The target is a short chain dehydrogenase from Sphingobacteriaceae.

Target sequence: MNLKNKTILITGGASGIGLEAAKQFLTLGNKVIITGRNLLKLEEAKKAYPELTIIQSDAANPQDAIALFQKVEYLGRIDILYNNVGVMSGPLNLGVASAKHFEAAENEININYLGVIQLNNLFIEMLNV

Starting minibinder: VRAIVTNYGKHIRVLVYDVEDGEIVDERVIEVDDDDDDDDDFEESIPKLLSRLISVLDSIFSN

The predicted pose of the binder on its target:
């Protein structure tokens, strides 16, 4: 098993598939950092898996992405950035224009694409050193 | 070697970067659905998906 002794950052890791992934990465012998906007869910995850590092961060807020990068940089470097995008299942079916709410689609694009691109750009600098 | 993993709902994309020059050296895609006819059934979709993801990541970090 080569997937061990790595540091893995999982966005949206306090619930669902992200939390299950965090559990399995820990079992394999990795360090895992999870983020999410709900501090209570993060604290519940840490109680269940005390080895987790938790960082509150809102994927919709660009300033939170910068602060997250700074906190992770202080803790060390990462080997894997796992973007666990949580809002891809919306009514973003482009074939149903008359039923779409433009504002809801705009918000999902901001979170799912722009937020992910920002984190990738921030953390790629850490990968290139 | 470093990796960026992105979950797009229906698939997971893994981009692999060379640490020394930052260039993408590999791309893997993991499909979430196996053409099953009962999508509202959770029988093993998450464990199967994670097993495949772990296998891909394991192969990326081979020494």

Every structure and every verdict on binding here comes from a computer prediction, with nothing measured.

Problem: Phe61, in the binder's helix, rests against the target's Asn2, Leu3, Lys6 and Ile80. What does F61M do?

Solution: The calculation has no real preference, so the starting design remains the current lead. Met61 loses the target's Leu3 but keeps the other neighbors, suggesting that a flexible hydrophobic side chain can stand in for the ring.

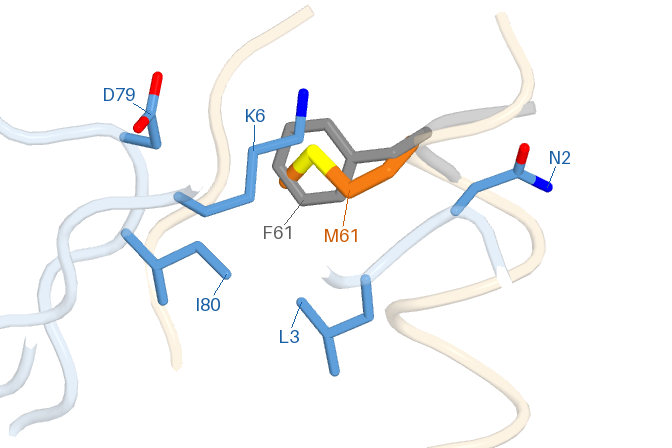
F61M beside target Asn2, Leu3, Lys6 and Ile80, with the old side chain gray, the new one orange and target residues blue. Here and below, any dashes link polar atoms that lie close in one sampled model; only those that persist from model to model count as bonds in the text.

Problem: Near the end of that helix, Ser62 only grazes the target's Asn2. How does S62V fare?

Solution: It comes out about level and is not kept. Val62 is just as marginal a contact, so its greasier surface probably has little to cover.

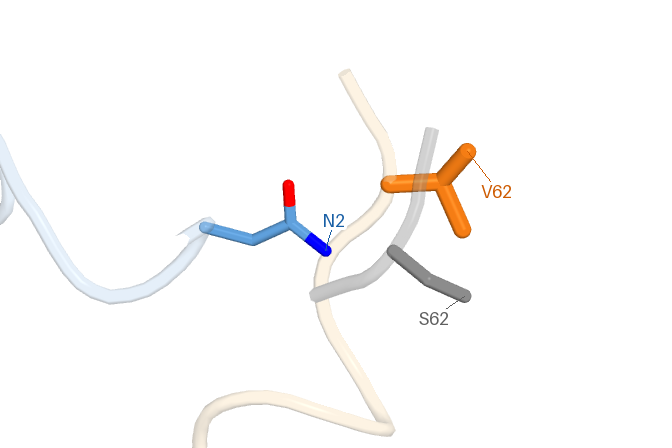
S62V near target Asn2.

Problem: In the binder's first strand, Val5 forms backbone hydrogen bonds with the target's Leu81 and Asn83 and leans on Tyr82. Thr6 touches target Asn83, and Ser62 skims target Asn2. What follows from V5T/T6S/S62N?

Solution: The variant is disfavored by the calculation. Thr5 keeps valine's contacts, Ser6 hydrogen-bonds to the target's Asn83, and Asn62 to the backbone of its Asn2. These bonds may not repay the loss of nonpolar surface, though no single edit can be blamed.

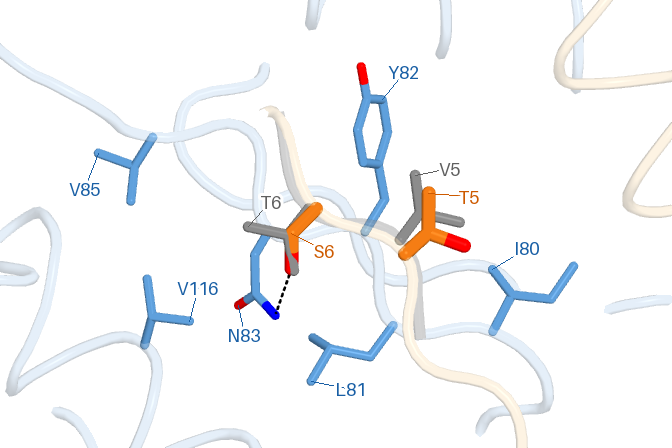
V5T/T6S beside target Leu81, Tyr82 and Asn83.

Problem: Binder Val5 lies against the target's Tyr82. What if V5M lengthens it?

Solution: The prediction hardly moves, and valine stays. Met5 preserves the backbone pairing and also reaches target Ile80, while binder Leu53 loses touch with Tyr82. Gain and loss may cancel.

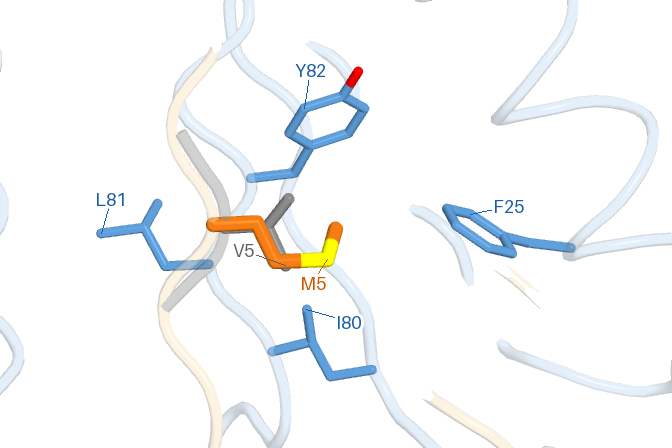
V5M among target Phe25, Ile80, Leu81 and Tyr82.

Problem: Ile4, on the same binder strand, sits against the target's Leu81 and Asn120. Does I4L matter?

Solution: The calculation rates the two about equally, leaving the current lead in place. Leu4 retains those neighbors and adds target Phe123. This site seems to accept either branching pattern.

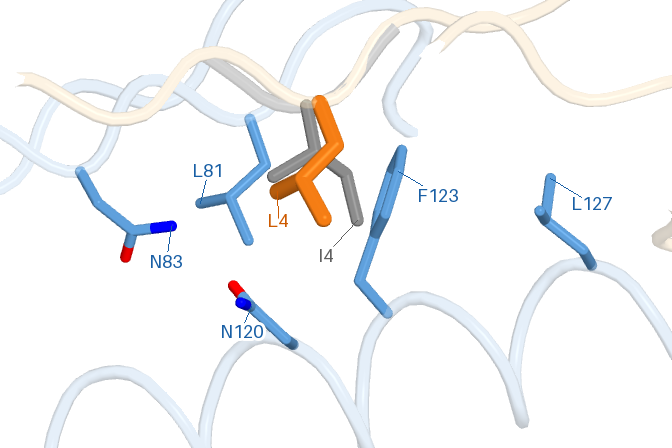
I4L near target Leu81, Asn120 and Phe123.

Problem: Binder Arg2 hydrogen-bonds to the backbone of the target's Ile78 and touches Asp79 and Leu127, close to the like-charged Arg77. Val5 pairs with the target strand, and Tyr8 has no steady partner. How does R2K/V5Y/Y8W compare?

Solution: The calculation disfavors it. Trp8 finds target Asn112, but Lys2 and Tyr5 only brush the target, and the backbone bonds from binder position 5 disappear, as does the one from Ala3 to target Asp79. Disrupted strand pairing is the likely cost, with each edit's share unknown.

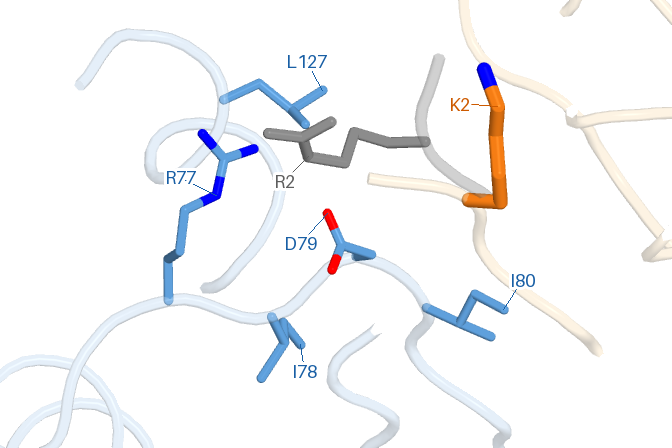
R2K near target Arg77, Ile78, Asp79 and Leu127.

Problem: Leu57, in the binder's helix, nestles among the target's Leu3, Phe25 and Ile80. What happens with L57H?

Solution: This edit is strongly disfavored by the calculation. No reliable bound arrangement emerges, so there are no new contacts to read. Histidine's polar ring is probably a poor match for such an oily pocket.

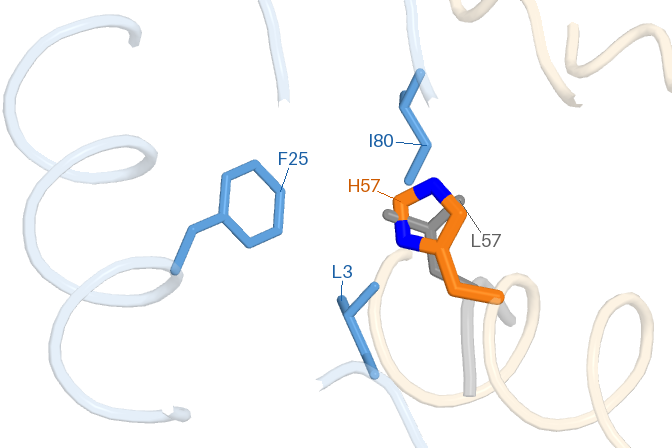
L57H with target Leu3, Phe25 and Ile80.

Problem: Along the binder's helix, Ile46 touches the target's Ile17 and Glu20, Leu53 meets Tyr82, and Phe61 covers Asn2, Leu3, Lys6 and Ile80. Where does I46T/L53F/F61L land?

Solution: It lands behind the current lead, disfavored by the calculation. Phe53 gains the target's Phe25, but Thr46 gives up Glu20 and Leu61 gives up Asn2 and Ile80. Thinner packing toward both ends of the helix could explain this, although the edits cannot be separated.

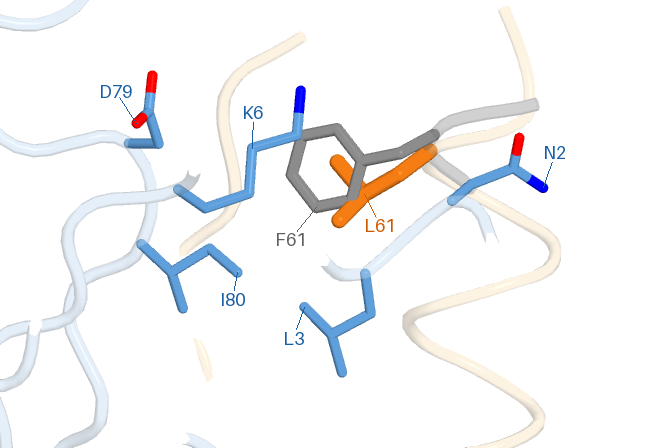
F61L beside target Asn2, Leu3, Lys6 and Ile80.

Problem: Binder Ala3 holds the target's Asp79 and Leu81 through backbone hydrogen bonds alone. What does A3L bring?

Solution: The edit is favored by the calculation and enters the current lead. The binder's new Leu3 keeps the pairing and touches target Ile80, which binder Leu57 releases. Its neighbors Arg2 and Ile4 now reach target Phe123. A larger aliphatic side chain may help seat the whole strand.

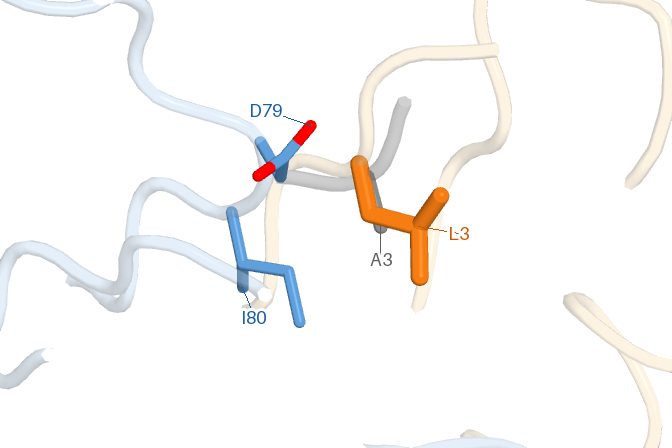
A3L next to target Asp79 and Ile80.

Problem: Val19, in a binder loop, makes only glancing contact with the target's Leu127. What is the effect of V19D?

Solution: The calculation favors it, and the current lead now carries A3L/V19D. Asp19 forms a salt bridge with target Arg77, which also gains a hydrogen bond from the backbone of binder Val1. Pairing that positive charge probably outweighs the lost links from binder Arg2 to target Ile78 and binder Tyr17 to target Leu127.

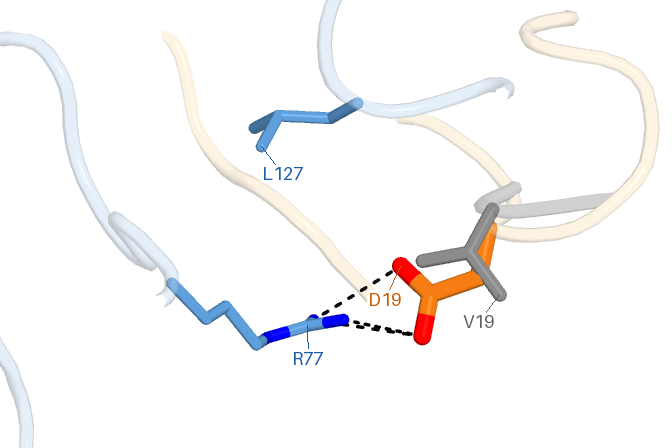
V19D near target Arg77 and Leu127.

Problem: Binder Val5 still pairs with the target's Leu81 and Asn83 and touches Tyr82. How is V5F received?

Solution: It is heavily disfavored by the calculation. Phe5 keeps the pairing and adds target Ile80, while binder Val1 loses its bond to target Arg77. These contacts hardly explain so large a drop. Since methionine is tolerated, a rigid, bulky ring may be what strains the fit.

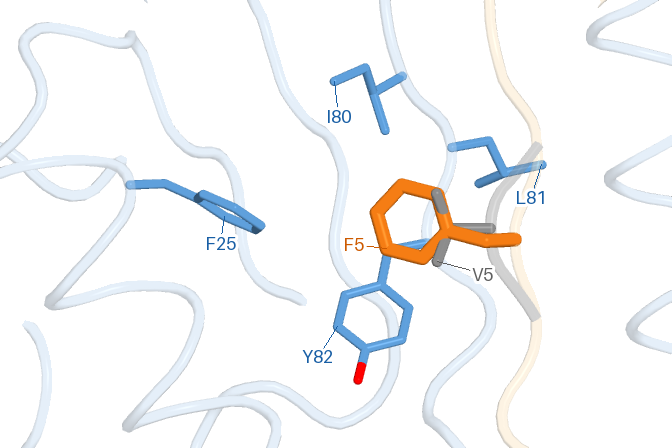
V5F among target Phe25, Ile80, Leu81 and Tyr82.

Problem: Asp58, in the binder's helix, touches the target's Met1 and Asn2 and hydrogen-bonds to the backbone of its Asn2 and Leu3. What comes of D58L?

Solution: The calculation disfavors leucine here. Leu58 merely rests on the target's Leu3. A hydrocarbon side chain cannot accept hydrogen bonds from that loop's backbone, which likely accounts for the decline.

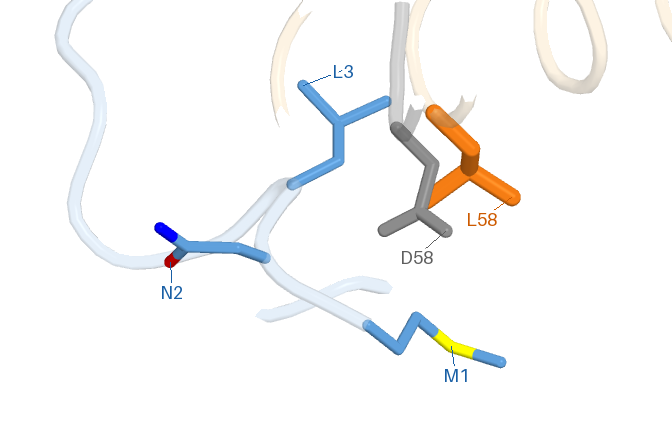
D58L beside target Met1, Asn2 and Leu3.

Problem: Binder Arg2 now lies along the target's Arg77, Phe123 and Leu127, with like charges close together. What does R2W change?

Solution: The variant is disfavored by the calculation. Trp2 contacts the target's Asp79, Ile124 and Leu127, but neither it nor binder Ile4 touches Phe123. Arginine's long, flexible chain apparently fits well enough to offset any repulsion.

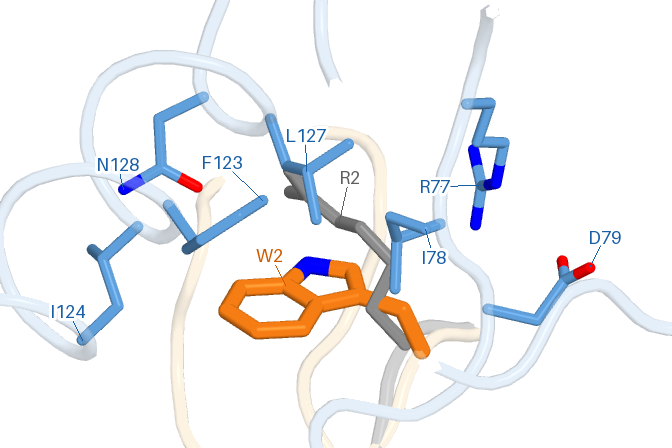
R2W near target Arg77, Asp79, Phe123, Ile124 and Leu127.

Problem: Binder Phe61 still covers the target's Asn2, Leu3, Lys6 and Ile80. Does adding a hydroxyl through F61Y make a difference?

Solution: The calculation is essentially indifferent, so phenylalanine remains. Tyr61 has the same neighbors, which suggests that the ring does the work and the hydroxyl is simply accommodated.

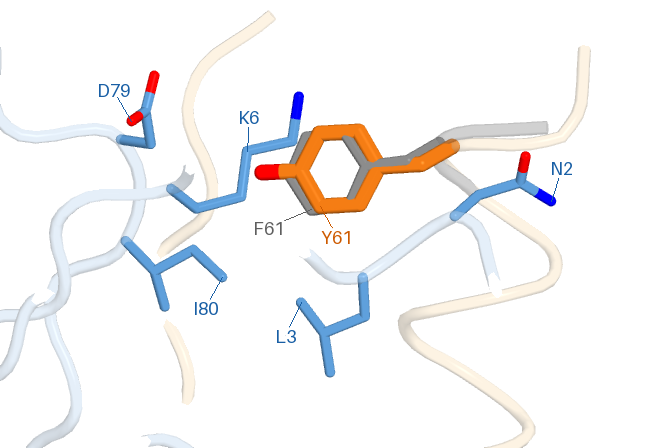
F61Y beside target Asn2, Leu3, Lys6 and Ile80.

Problem: Arg2, at the start of the binder's first strand, spans the target's Arg77, Phe123 and Leu127. How does R2P turn out?

Solution: Proline is disfavored by the calculation. Pro2 touches only the target's Leu127, and binder Val1 and Asp19 both lose their hold on Arg77. As with tryptophan, target Phe123 is abandoned. Proline probably lacks the reach, and may also distort the strand's end.

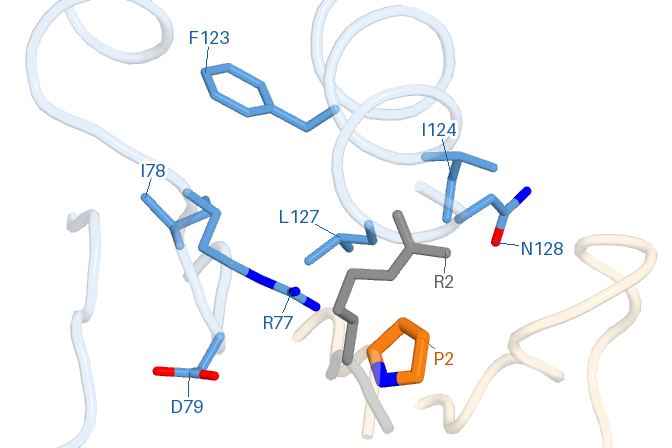
R2P near target Arg77, Phe123 and Leu127.

Problem: The binder's Leu3 pairs with the target's Asp79 and Leu81 and touches Ile80. What happens when L3V shortens it?

Solution: The result is close to a tie, and leucine is retained. Val3 keeps the backbone bonds, while binder Leu57 takes back target Ile80. Direct contact from position 3 thus seems dispensable, and valine's natural liking for strands may compensate.

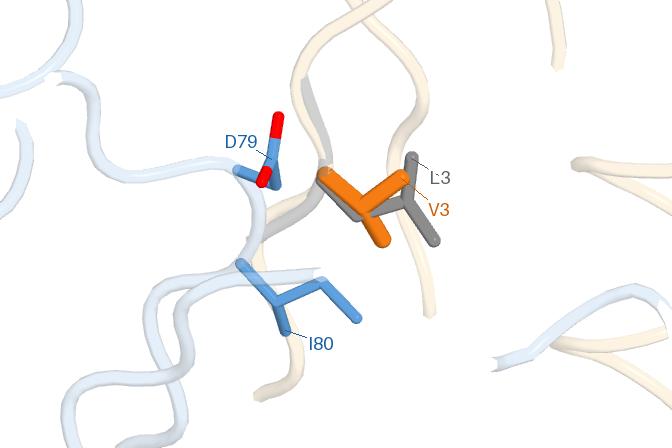
L3V next to target Asp79 and Ile80.

Problem: In the current lead, binder Asn7 pairs with the backbone of the target's Asn83 and Val85 and hydrogen-bonds to Asn84. Val25, in the binder's third strand, has no lasting target contact, and Ser62 grazes target Asn2. What does N7Q/V25I/S62A do?

Solution: The variant is favored by the calculation, and all three edits join the current lead. Gln7 keeps the pairing but trades the target's Asn84 for Ile17 and Tyr82, hydrogen-bonding to the latter. Binder Tyr8 settles onto target Val85, Gly86 and Val87. Ile25 and Ala62 remain peripheral, so glutamine's longer reach is a plausible cause, though it is not tested alone.

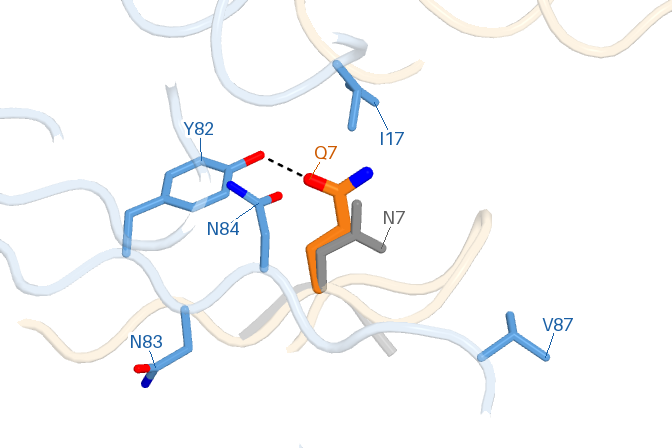
N7Q among target Ile17, Tyr82, Asn83 and Asn84.

Problem: Binder Tyr8 lies over the target's Val85, Gly86 and Val87, Asp38 sits in a binder loop without a steady partner, and Ile46 touches target Ile17. How does Y8I/D38P/I46V fare?

Solution: The calculation finds little to choose between them, and the current lead stands. Ile8 keeps only target Val85, Pro38 stays off the interface, and Val46 still meets target Ile17. Tyrosine's wider coverage may be optional, unless another edit masks its loss.

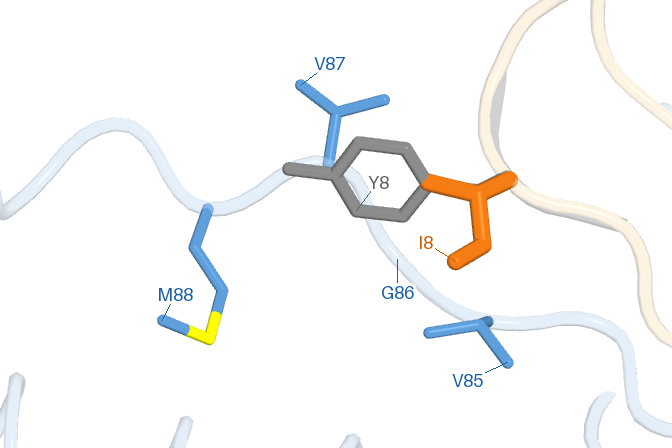
Y8I beside target Val85, Gly86 and Val87.

The best design overall carries A3L/N7Q/V19D/V25I/S62A. The calculation favors it over the start by a wide margin and models its interface with confidence.

Final sequence: VRLIVTQYGKHIRVLVYDDEDGEIIDERVIEVDDDDDDDDDFEESIPKLLSRLISVLDSIFAN

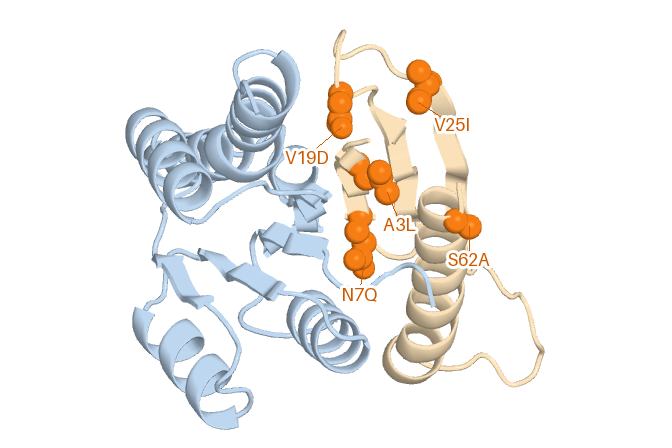
The final complex, with the target pale blue, the binder pale orange and side chains that differ from the start as orange spheres.

The predictions favor a binder whose first strand pairs, through positions 3, 5 and 7, with the target's backbone from Asp79 to Val85. They prefer leucine or valine at 3, isoleucine or leucine at 4, and valine or methionine at 5. Glutamine at 7, reaching target Tyr82, belongs to the best combination. Near target Arg77, they favor aspartate at binder position 19 and arginine at 2, where it lies against target Phe123 and Leu127.

On the binder's helix, the best model sets Leu50, Leu53, Ile54 and Leu57 against a surface that includes the target's Leu3, Ala21, Phe25, Leu28 and Tyr82. The predictions favor aspartate at 58 to bond with the target's N-terminal backbone, and accept phenylalanine, tyrosine or methionine at 61. They weigh most heavily against phenylalanine at 5 and histidine at 57, and also against tryptophan or proline at 2 and leucine at 58.